Side-chain replacements in a nanobody directed at a CobQ/CobB/MinD/ParA domain protein

The target is a CobQ/CobB/MinD/ParA nucleotide binding domain-containing protein from Sphingomonadales. Its site combines short strands with neighbouring loops, and places acidic side chains beside nonpolar patches and accessible backbone. The binder is a nanobody of 124 residues. All structures and binding outcomes described here are computed predictions, and none comes from an assay.

Target sequence: MAVILCHSPKGGTGTTFLAAQLALAFADRNRDVTVISTAMNDSLPLHLALPPAVTLPDLEGQAEDAVMVQGIDLRNCARAPRDPDFVPMLQDAGLLSPASERVLIIDVPSGERGLAQRLLPFASLHLCALTPAPDCVALLPQFHEELGEGALDQTLFLVNCLDETRRLARHTTAFLRELFGANLIGRVRQDESVVEALAMLQTLGRYAPSSAALADVTEIAEHVLLRLAAQAELAPQPAPAQQPQTGDIAPAGKSRAA

Starting nanobody sequence: QVQLQESGGGLVQAGDSLRLSCAASGRTDDIHYMGWFRQAPGKEREFVAGISVSNGSTHYADFVKGRFTISRDNVKNTVYLQMNSLKPEDTAVYYCAATDKQYIVSWKSADWYWGQGTQVTVSS

Predicted starting complex, target first:
Amino acid sequence: MAVILCHSPKGGTGTTFLAAQLALAFADRNRDVTVISTAMNDSLPLHLALPPAVTLPDLEGQAEDAVMVQGIDLRNCARAPRDPDFVPMLQDAGLLSPASERVLIIDVPSGERGLAQRLLPFASLHLCALTPAPDCVALLPQFHEELGEGALDQTLFLVNCLDETRRLARHTTAFLRELFGANLIGRVRQDESVVEALAMLQTLGRYAPSSAALADVTEIAEHVLLRLAAQAELAPQPAPAQQPQTGDIAPAGKSRAA
Amino acid sequence: QVQLQESGGGLVQAGDSLRLSCAASGRTDDIHYMGWFRQAPGKEREFVAGISVSNGSTHYADFVKGRFTISRDNVKNTVYLQMNSLKPEDTAVYYCAATDKQYIVSWKSADWYWGQGTQVTVSS
Repeated sequence: MAVILCHSPKGGTGTTFLAAQLALAFADRNRDVTVISTAMNDSLPLHLALPPAVTLPDLEGQAEDAVMVQGIDLRNCARAPRDPDFVPMLQDAGLLSPASERVLIIDVPSGERGLAQRLLPFASLHLCALTPAPDCVALLPQFHEELGEGALDQTLFLVNCLDETRRLARHTTAFLRELFGANLIGRVRQDESVVEALAMLQTLGRYAPSSAALADVTEIAEHVLLRLAAQAELAPQPAPAQQPQTGDIAPAGKSRAA
Repeated sequence: QVQLQESGGGLVQAGDSLRLSCAASGRTDDIHYMGWFRQAPGKEREFVAGISVSNGSTHYADFVKGRFTISRDNVKNTVYLQMNSLKPEDTAVYYCAATDKQYIVSWKSADWYWGQGTQVTVSS
């Protein structure tokens, strides 16, 4: 079971970029991946090098209208922040089931904390991208309070857009490392290739396979996979499931056995 | 260039099963998605089933209703369509399709390489 919530305290910290790069890294390992964006102004297709103006289907779209990149199933549920049935819908589709072999990545805008709060109990991991800037760091206490007691137990932090030549960025990163310890799992260095890849309508890996940012997100993806694997080994064995039900979001082409 | 050869079509009776095969040859390393389409006389070609080569995930048109199964043999570069509980409405030319694009924006409108097609006729 792997439900990854991507949600950060401030916009512009690269959360959608991270969600896209994690999805690509998991797909490279032949995992069955679904990414759900919940933003009205959705940049996820751009980060996956889709043509401009592509509109992603919601969870109720017909199978023939699916949008896929490298086997990743892409959805946009922009109504989710205001839809009380969104979490029940995910549960009914079996997407939040502990027995699911699918990796589900849900990208929630920083301003949609209510949706993040509703999803957090079902998340295997919460990924939080920070920039090494005082305005991002200053939001951490309020962010922590709003997510609720114990929320940080599942939260993994990373520092994005890190320019180590800047003294303030080094000091801020050192402070965050002291604050979060082992839950600060990595950083992504500032890298012009990221913006260049977007401009060229290519994935980062295709455009700049030797880029520092690509190496950094690849390392982060490996850490995330190790944490997910460790959780699966410690999880209680689920009770025998009822007979499979039809009408769910299309499962992977193989049976999902417990 | 990719070449696709379908086989396994024929005349069957309602309720019968049939298995279509599609062998891919040529530049098969670049194929990322494969699928089956069908076209009845006087109708537009329609999506039946699709499969992602990398992870084996499948997608089916709603009219399939669990009667058809797409599968793939990675070693032989062959995709199959197992068709069960056939109905006269399934009578069509069935086309194998493949694409070298790493993305699908819609199964219906992707840049497909096409096979020549195989006739399936289901009599009452």

Residues are numbered sequentially along each chain, without an antibody numbering scheme. In the starting model, the nanobody's CDR3 loop forms backbone hydrogen bonds with target Glu64, Met68 and Gln70, and rests its side chains against Leu50, Val54 and Val69. Tyr33 of CDR1 and His59 of CDR2 lie against target Met68, while framework Phe47 meets Glu64. Each variant is made from the running best and compared with it, and all replacements are in the nanobody.

The variant with arginine in place of Ser57, in CDR2, shows better predicted binding. Serine only grazes target Met68. With a shift in pose, arginine forms salt bridges to target Asp32 and Asp73 and hydrogen bonds to Thr34 and the backbone of Val33. A long, positively charged side chain appears to suit this acidic patch, despite the proximity of target Arg102. This variant becomes the running best.

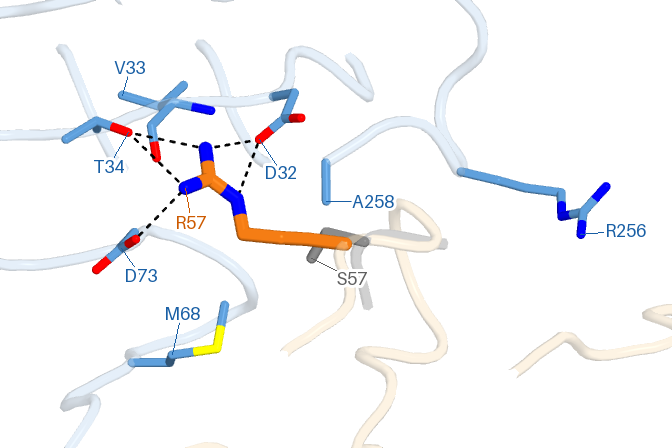
Arginine in place of Ser57 near target Asp32, Val33, Thr34, Met68 and Asp73, with the old side chain gray, the new one orange and target residues blue. Only one of the repeated predictions is pictured each time, with dashes for its possible hydrogen bonds; a bond that most other predictions lack is treated as absent in the text.

Modelled binding with proline in place of Gly56, isoleucine in place of Arg57 and aspartate in place of Thr58 is much weaker. Isoleucine lies against target Asp32 and Met68 but cannot make the arginine's salt bridges or hydrogen bonds. Proline brushes Asn30 and Asp32, where glycine had no steady contact, and position 58 stays clear of the target. The pose shifts, and nanobody Asn55 loses its hydrogen bond to Gly71. The lost charge pairing is a plausible cause, although this variant cannot separate the replacements. None is kept.

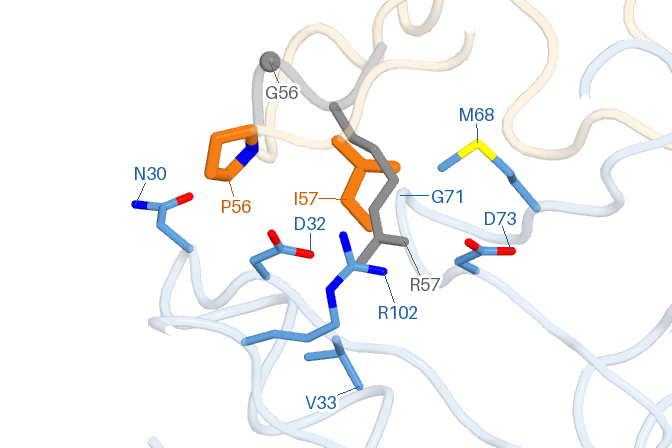
Isoleucine in place of Arg57 and proline in place of Gly56, with target Asn30, Asp32, Met68 and Asp73.

With aspartate in place of Arg57, tryptophan in place of Tyr103 and isoleucine in place of Trp107, predicted binding moves sharply downward. The model finds no reliable arrangement of the complex, so new contacts cannot be described. Aspartate would be expected to repel target Asp32 and Asp73. However, the CDR3 replacements also alter residues that lay against target Leu50, Pro51, Val69 and Glu64, and the loss cannot be assigned to one change. The running best stands.

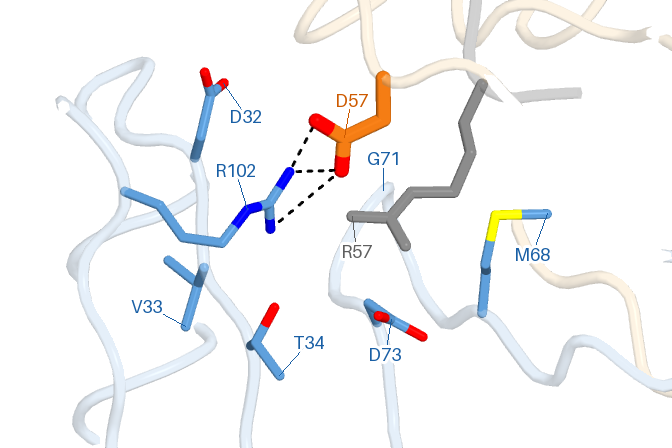
Aspartate in place of Arg57, with target Asp32, Thr34, Asp73 and Arg102.

Judged against the running best, isoleucine in place of Arg57 alone confers greatly diminished binding in the model. In a shifted pose it touches target Asp32, Met68 and Lys254, near the C terminus, but these contacts apparently do not make up for the arginine's polar network. This replacement is therefore sufficient for a large loss without the earlier changes at positions 56 and 58. Arg57 stays.

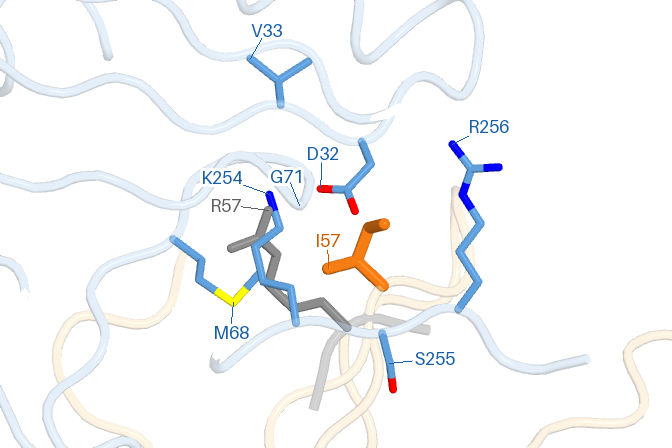
Isoleucine in place of Arg57, with target Asp32, Val33, Met68 and Lys254.

Applied to this binder, tryptophan in place of His59 is predicted to be roughly neutral. Both rings lie against target Ala63, Ala66 and Met68, so the larger one finds no new partner. Nearby, nanobody Arg57 settles against Asp32, loses its hydrogen bond to Val33 and approaches the like charge of Arg75. The patch seems to accommodate either ring, and the running best is unchanged.

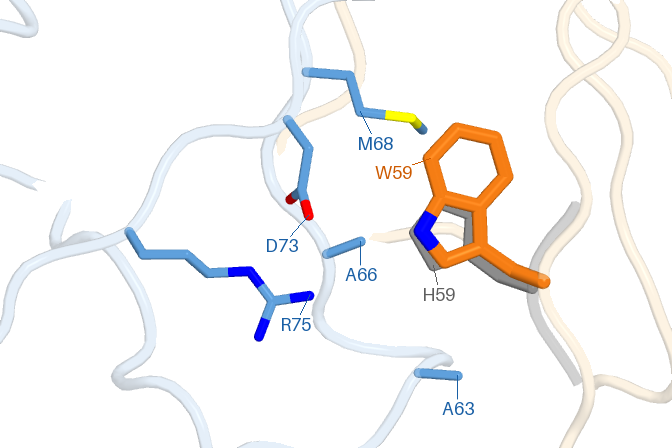
Tryptophan in place of His59, with target Ala63, Ala66, Met68 and Asp73.

The variant with leucine in place of Val105, in CDR3, shows essentially unchanged predicted binding. Leucine meets target Val54 just as valine does, which suggests that either aliphatic side chain serves this small hydrophobic contact. The salt bridge between nanobody Lys108 and target Asp65 disappears without an evident net cost. Valine is retained.

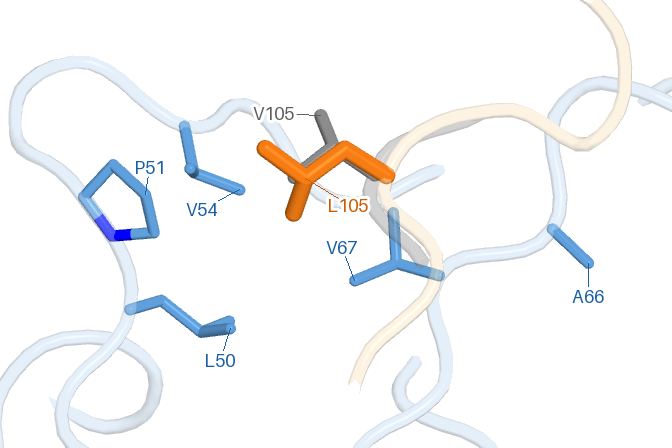
Leucine in place of Val105, with target Leu50, Pro51, Val54 and Val67.

Computed binding with leucine in place of Gly56 is about the same. The pose shifts, but neither residue makes lasting contact with the target, so the added hydrophobic surface probably goes unused. The replacement is not carried forward.

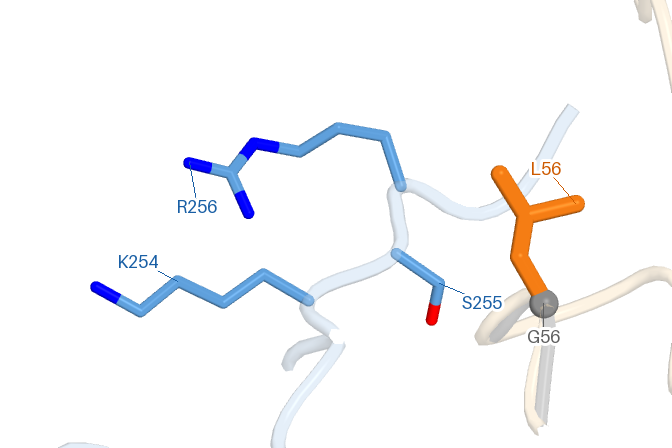
Leucine in place of Gly56, with target Lys254, Ser255 and Arg256.

Per the model, binding with glutamine in place of Tyr33 moves far downward, and no dependable pose emerges. In the running best, this CDR1 tyrosine lies against target Met68 and hydrogen bonds to the backbone of Gln70 and Gly71. Glutamine can also form hydrogen bonds, but it is shorter, more flexible and lacks an aromatic face, so it probably cannot fill both roles. The tyrosine remains.

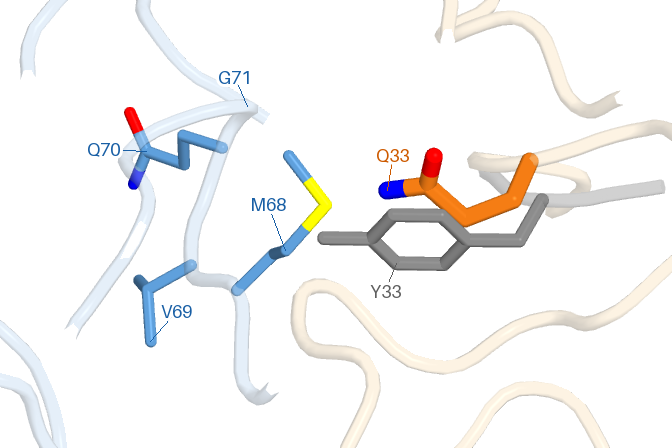
Glutamine in place of Tyr33, with target Met68, Val69, Gln70 and Gly71.

Together, tryptophan in place of His59 and isoleucine in place of Gln102 confer improved predicted binding. Tryptophan keeps the contacts with target Ala63, Ala66 and Met68 and now also reaches Asp73. Isoleucine preserves the backbone hydrogen bond with Gln70 but gives up the glutamine's packing against it. Nanobody Asn55 gains a hydrogen bond to the backbone of Arg31, and Arg57 adjusts as it did with tryptophan alone. Since tryptophan alone was neutral, the gain presumably needs the change at position 102, by itself or in combination, although the contacts there do not explain it. Both replacements enter the running best.

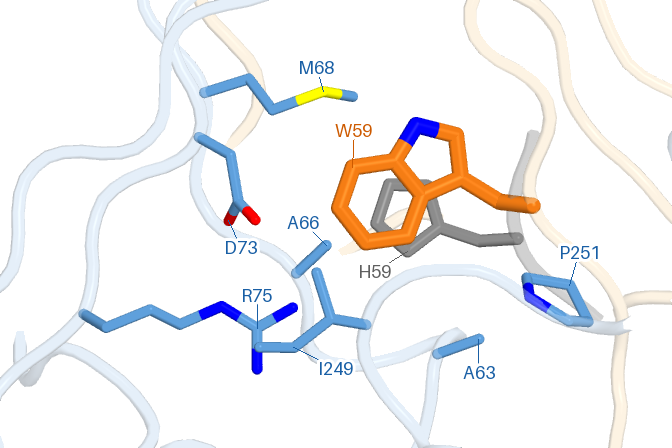
Tryptophan in place of His59, with target Ala63, Ala66, Met68, Asp73 and Arg75.

Glutamate in place of Lys108, in CDR3, is predicted to be strongly detrimental to binding. Both side chains lie against target Glu64, but glutamate sets a negative charge beside that carboxylate, in a loop that also carries Asp65. Electrostatic repulsion is the likely explanation, and the variant is set aside.

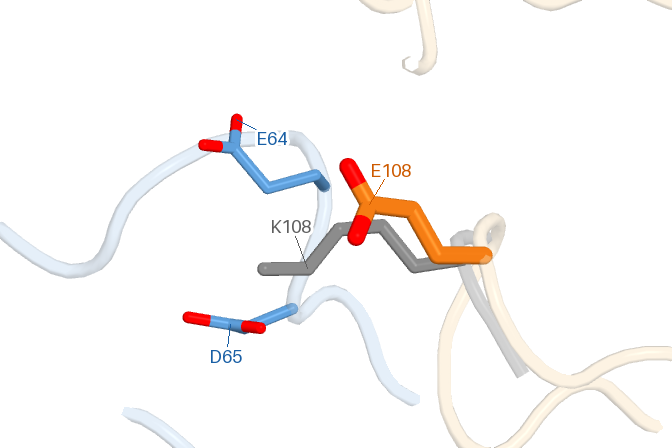
Glutamate in place of Lys108, with target Glu64 and Asp65.

The variant with arginine in place of Asn55, histidine in place of Trp59 and glutamine in place of Lys101 shows much poorer predicted binding. Arginine exchanges the asparagine's hydrogen bonds to the backbone of target Arg31 and Gly71 for bonds to that of Ala27 and Gln70, and spreads across the loop from Asn30 to Asp32. Histidine no longer reaches Asp73, and neither residue at position 101 engages the target. Nanobody Arg57 also loses its packing against Asp32. The rearranged CDR2 contacts may be responsible, but no replacement is isolated, and none is adopted.

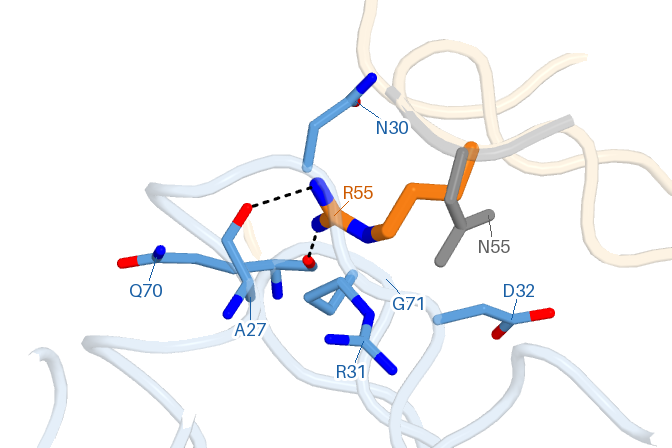
Arginine in place of Asn55, with target Ala27, Asn30, Arg31, Asp32, Gln70 and Gly71.

Predicted binding with tyrosine in place of Ser54, threonine in place of Ile102 and asparagine in place of Lys108 is stronger. Serine only skims target Asn30, Gln70 and Gly71, whereas the tyrosine ring rests on the latter two. Threonine maintains the backbone hydrogen bond with Gln70, and asparagine makes only slight contact with Glu64. The pose shifts, and nanobody Ser106 gains a backbone hydrogen bond with Ala66. The added CDR2 packing and CDR3 pairing could both contribute, so credit belongs to the set. A positive charge at position 108 is evidently dispensable in this setting. All three replacements are carried forward.

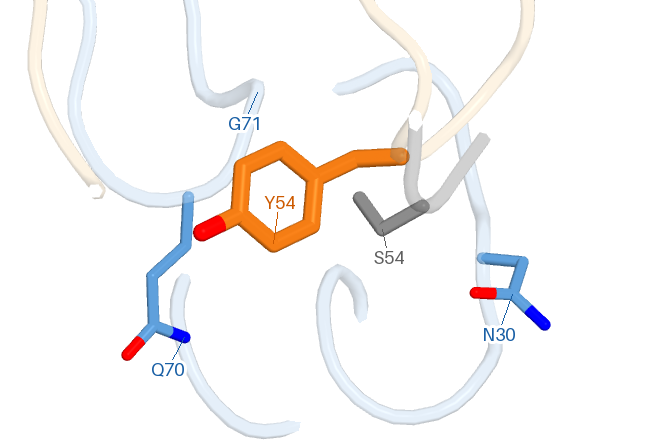
Tyrosine in place of Ser54, with target Asn30, Gln70 and Gly71.

With tyrosine in place of Gly56, modelled binding moves neither clearly up nor down. As with leucine, the pose shifts while the side chain finds no stable partner on the target. This position seems to lie outside the working interface, and glycine is kept.

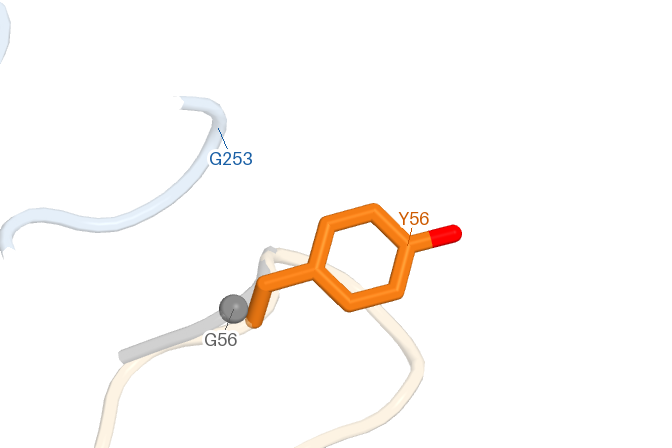
Tyrosine in place of Gly56, with target Gly253.

Judged against the running best, valine in place of Tyr103 confers little change in predicted binding. Valine still meets target Leu50 and Val69, suggesting that this patch needs nonpolar contact more than an aromatic ring. As the pose shifts, nanobody Tyr33 loses its hydrogen bond to Gln70 and gains packing against Gly71. The running best keeps Tyr103.

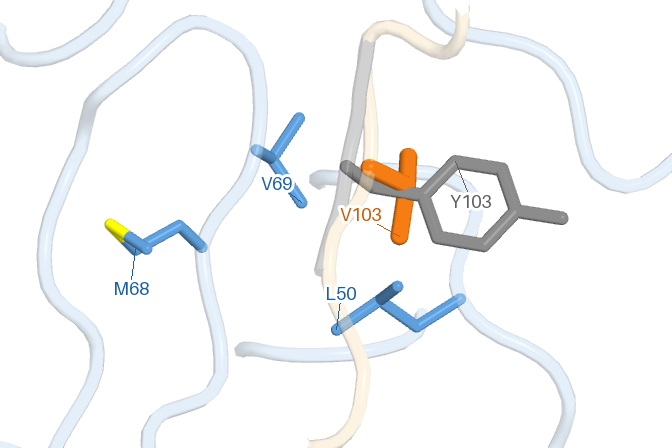
Valine in place of Tyr103, with target Leu50, Met68 and Val69.

The best design overall carries Tyr54, Arg57, Trp59, Thr102 and Asn108. Its predicted binding is far better than that of the starting nanobody, and its interface is modelled with confidence.

Final nanobody sequence: QVQLQESGGGLVQAGDSLRLSCAASGRTDDIHYMGWFRQAPGKEREFVAGISVYNGRTWYADFVKGRFTISRDNVKNTVYLQMNSLKPEDTAVYYCAATDKTYIVSWNSADWYWGQGTQVTVSS

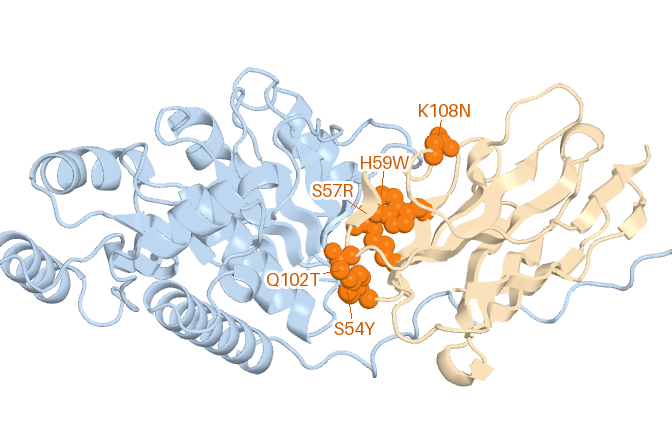
The whole final complex, with the target pale blue, the nanobody pale orange and the side chains that differ from the start as orange spheres.

For this target, the predictions favor a binder with arginine at position 57, bridging target Asp32 and Asp73, and tyrosine at position 33, covering Met68 while hydrogen bonding to the nearby backbone. Throughout the improved designs, CDR3 pairs its backbone with the target between Glu64 and Gln70, with Ile104 and Trp107 taking part. Nonpolar side chains suit the adjoining surface: tyrosine or valine at 103, and valine or leucine at 105. Tyr54, Trp59, Thr102 and Asn108 are favored only as parts of combinations, with Asn55 retained beside them, while added bulk at position 56 brings no predicted benefit. The predictions argue against trading Arg57 for a nonpolar residue such as isoleucine, replacing the ring of Tyr33 with glutamine, or putting a negative charge at position 108 beside target Glu64.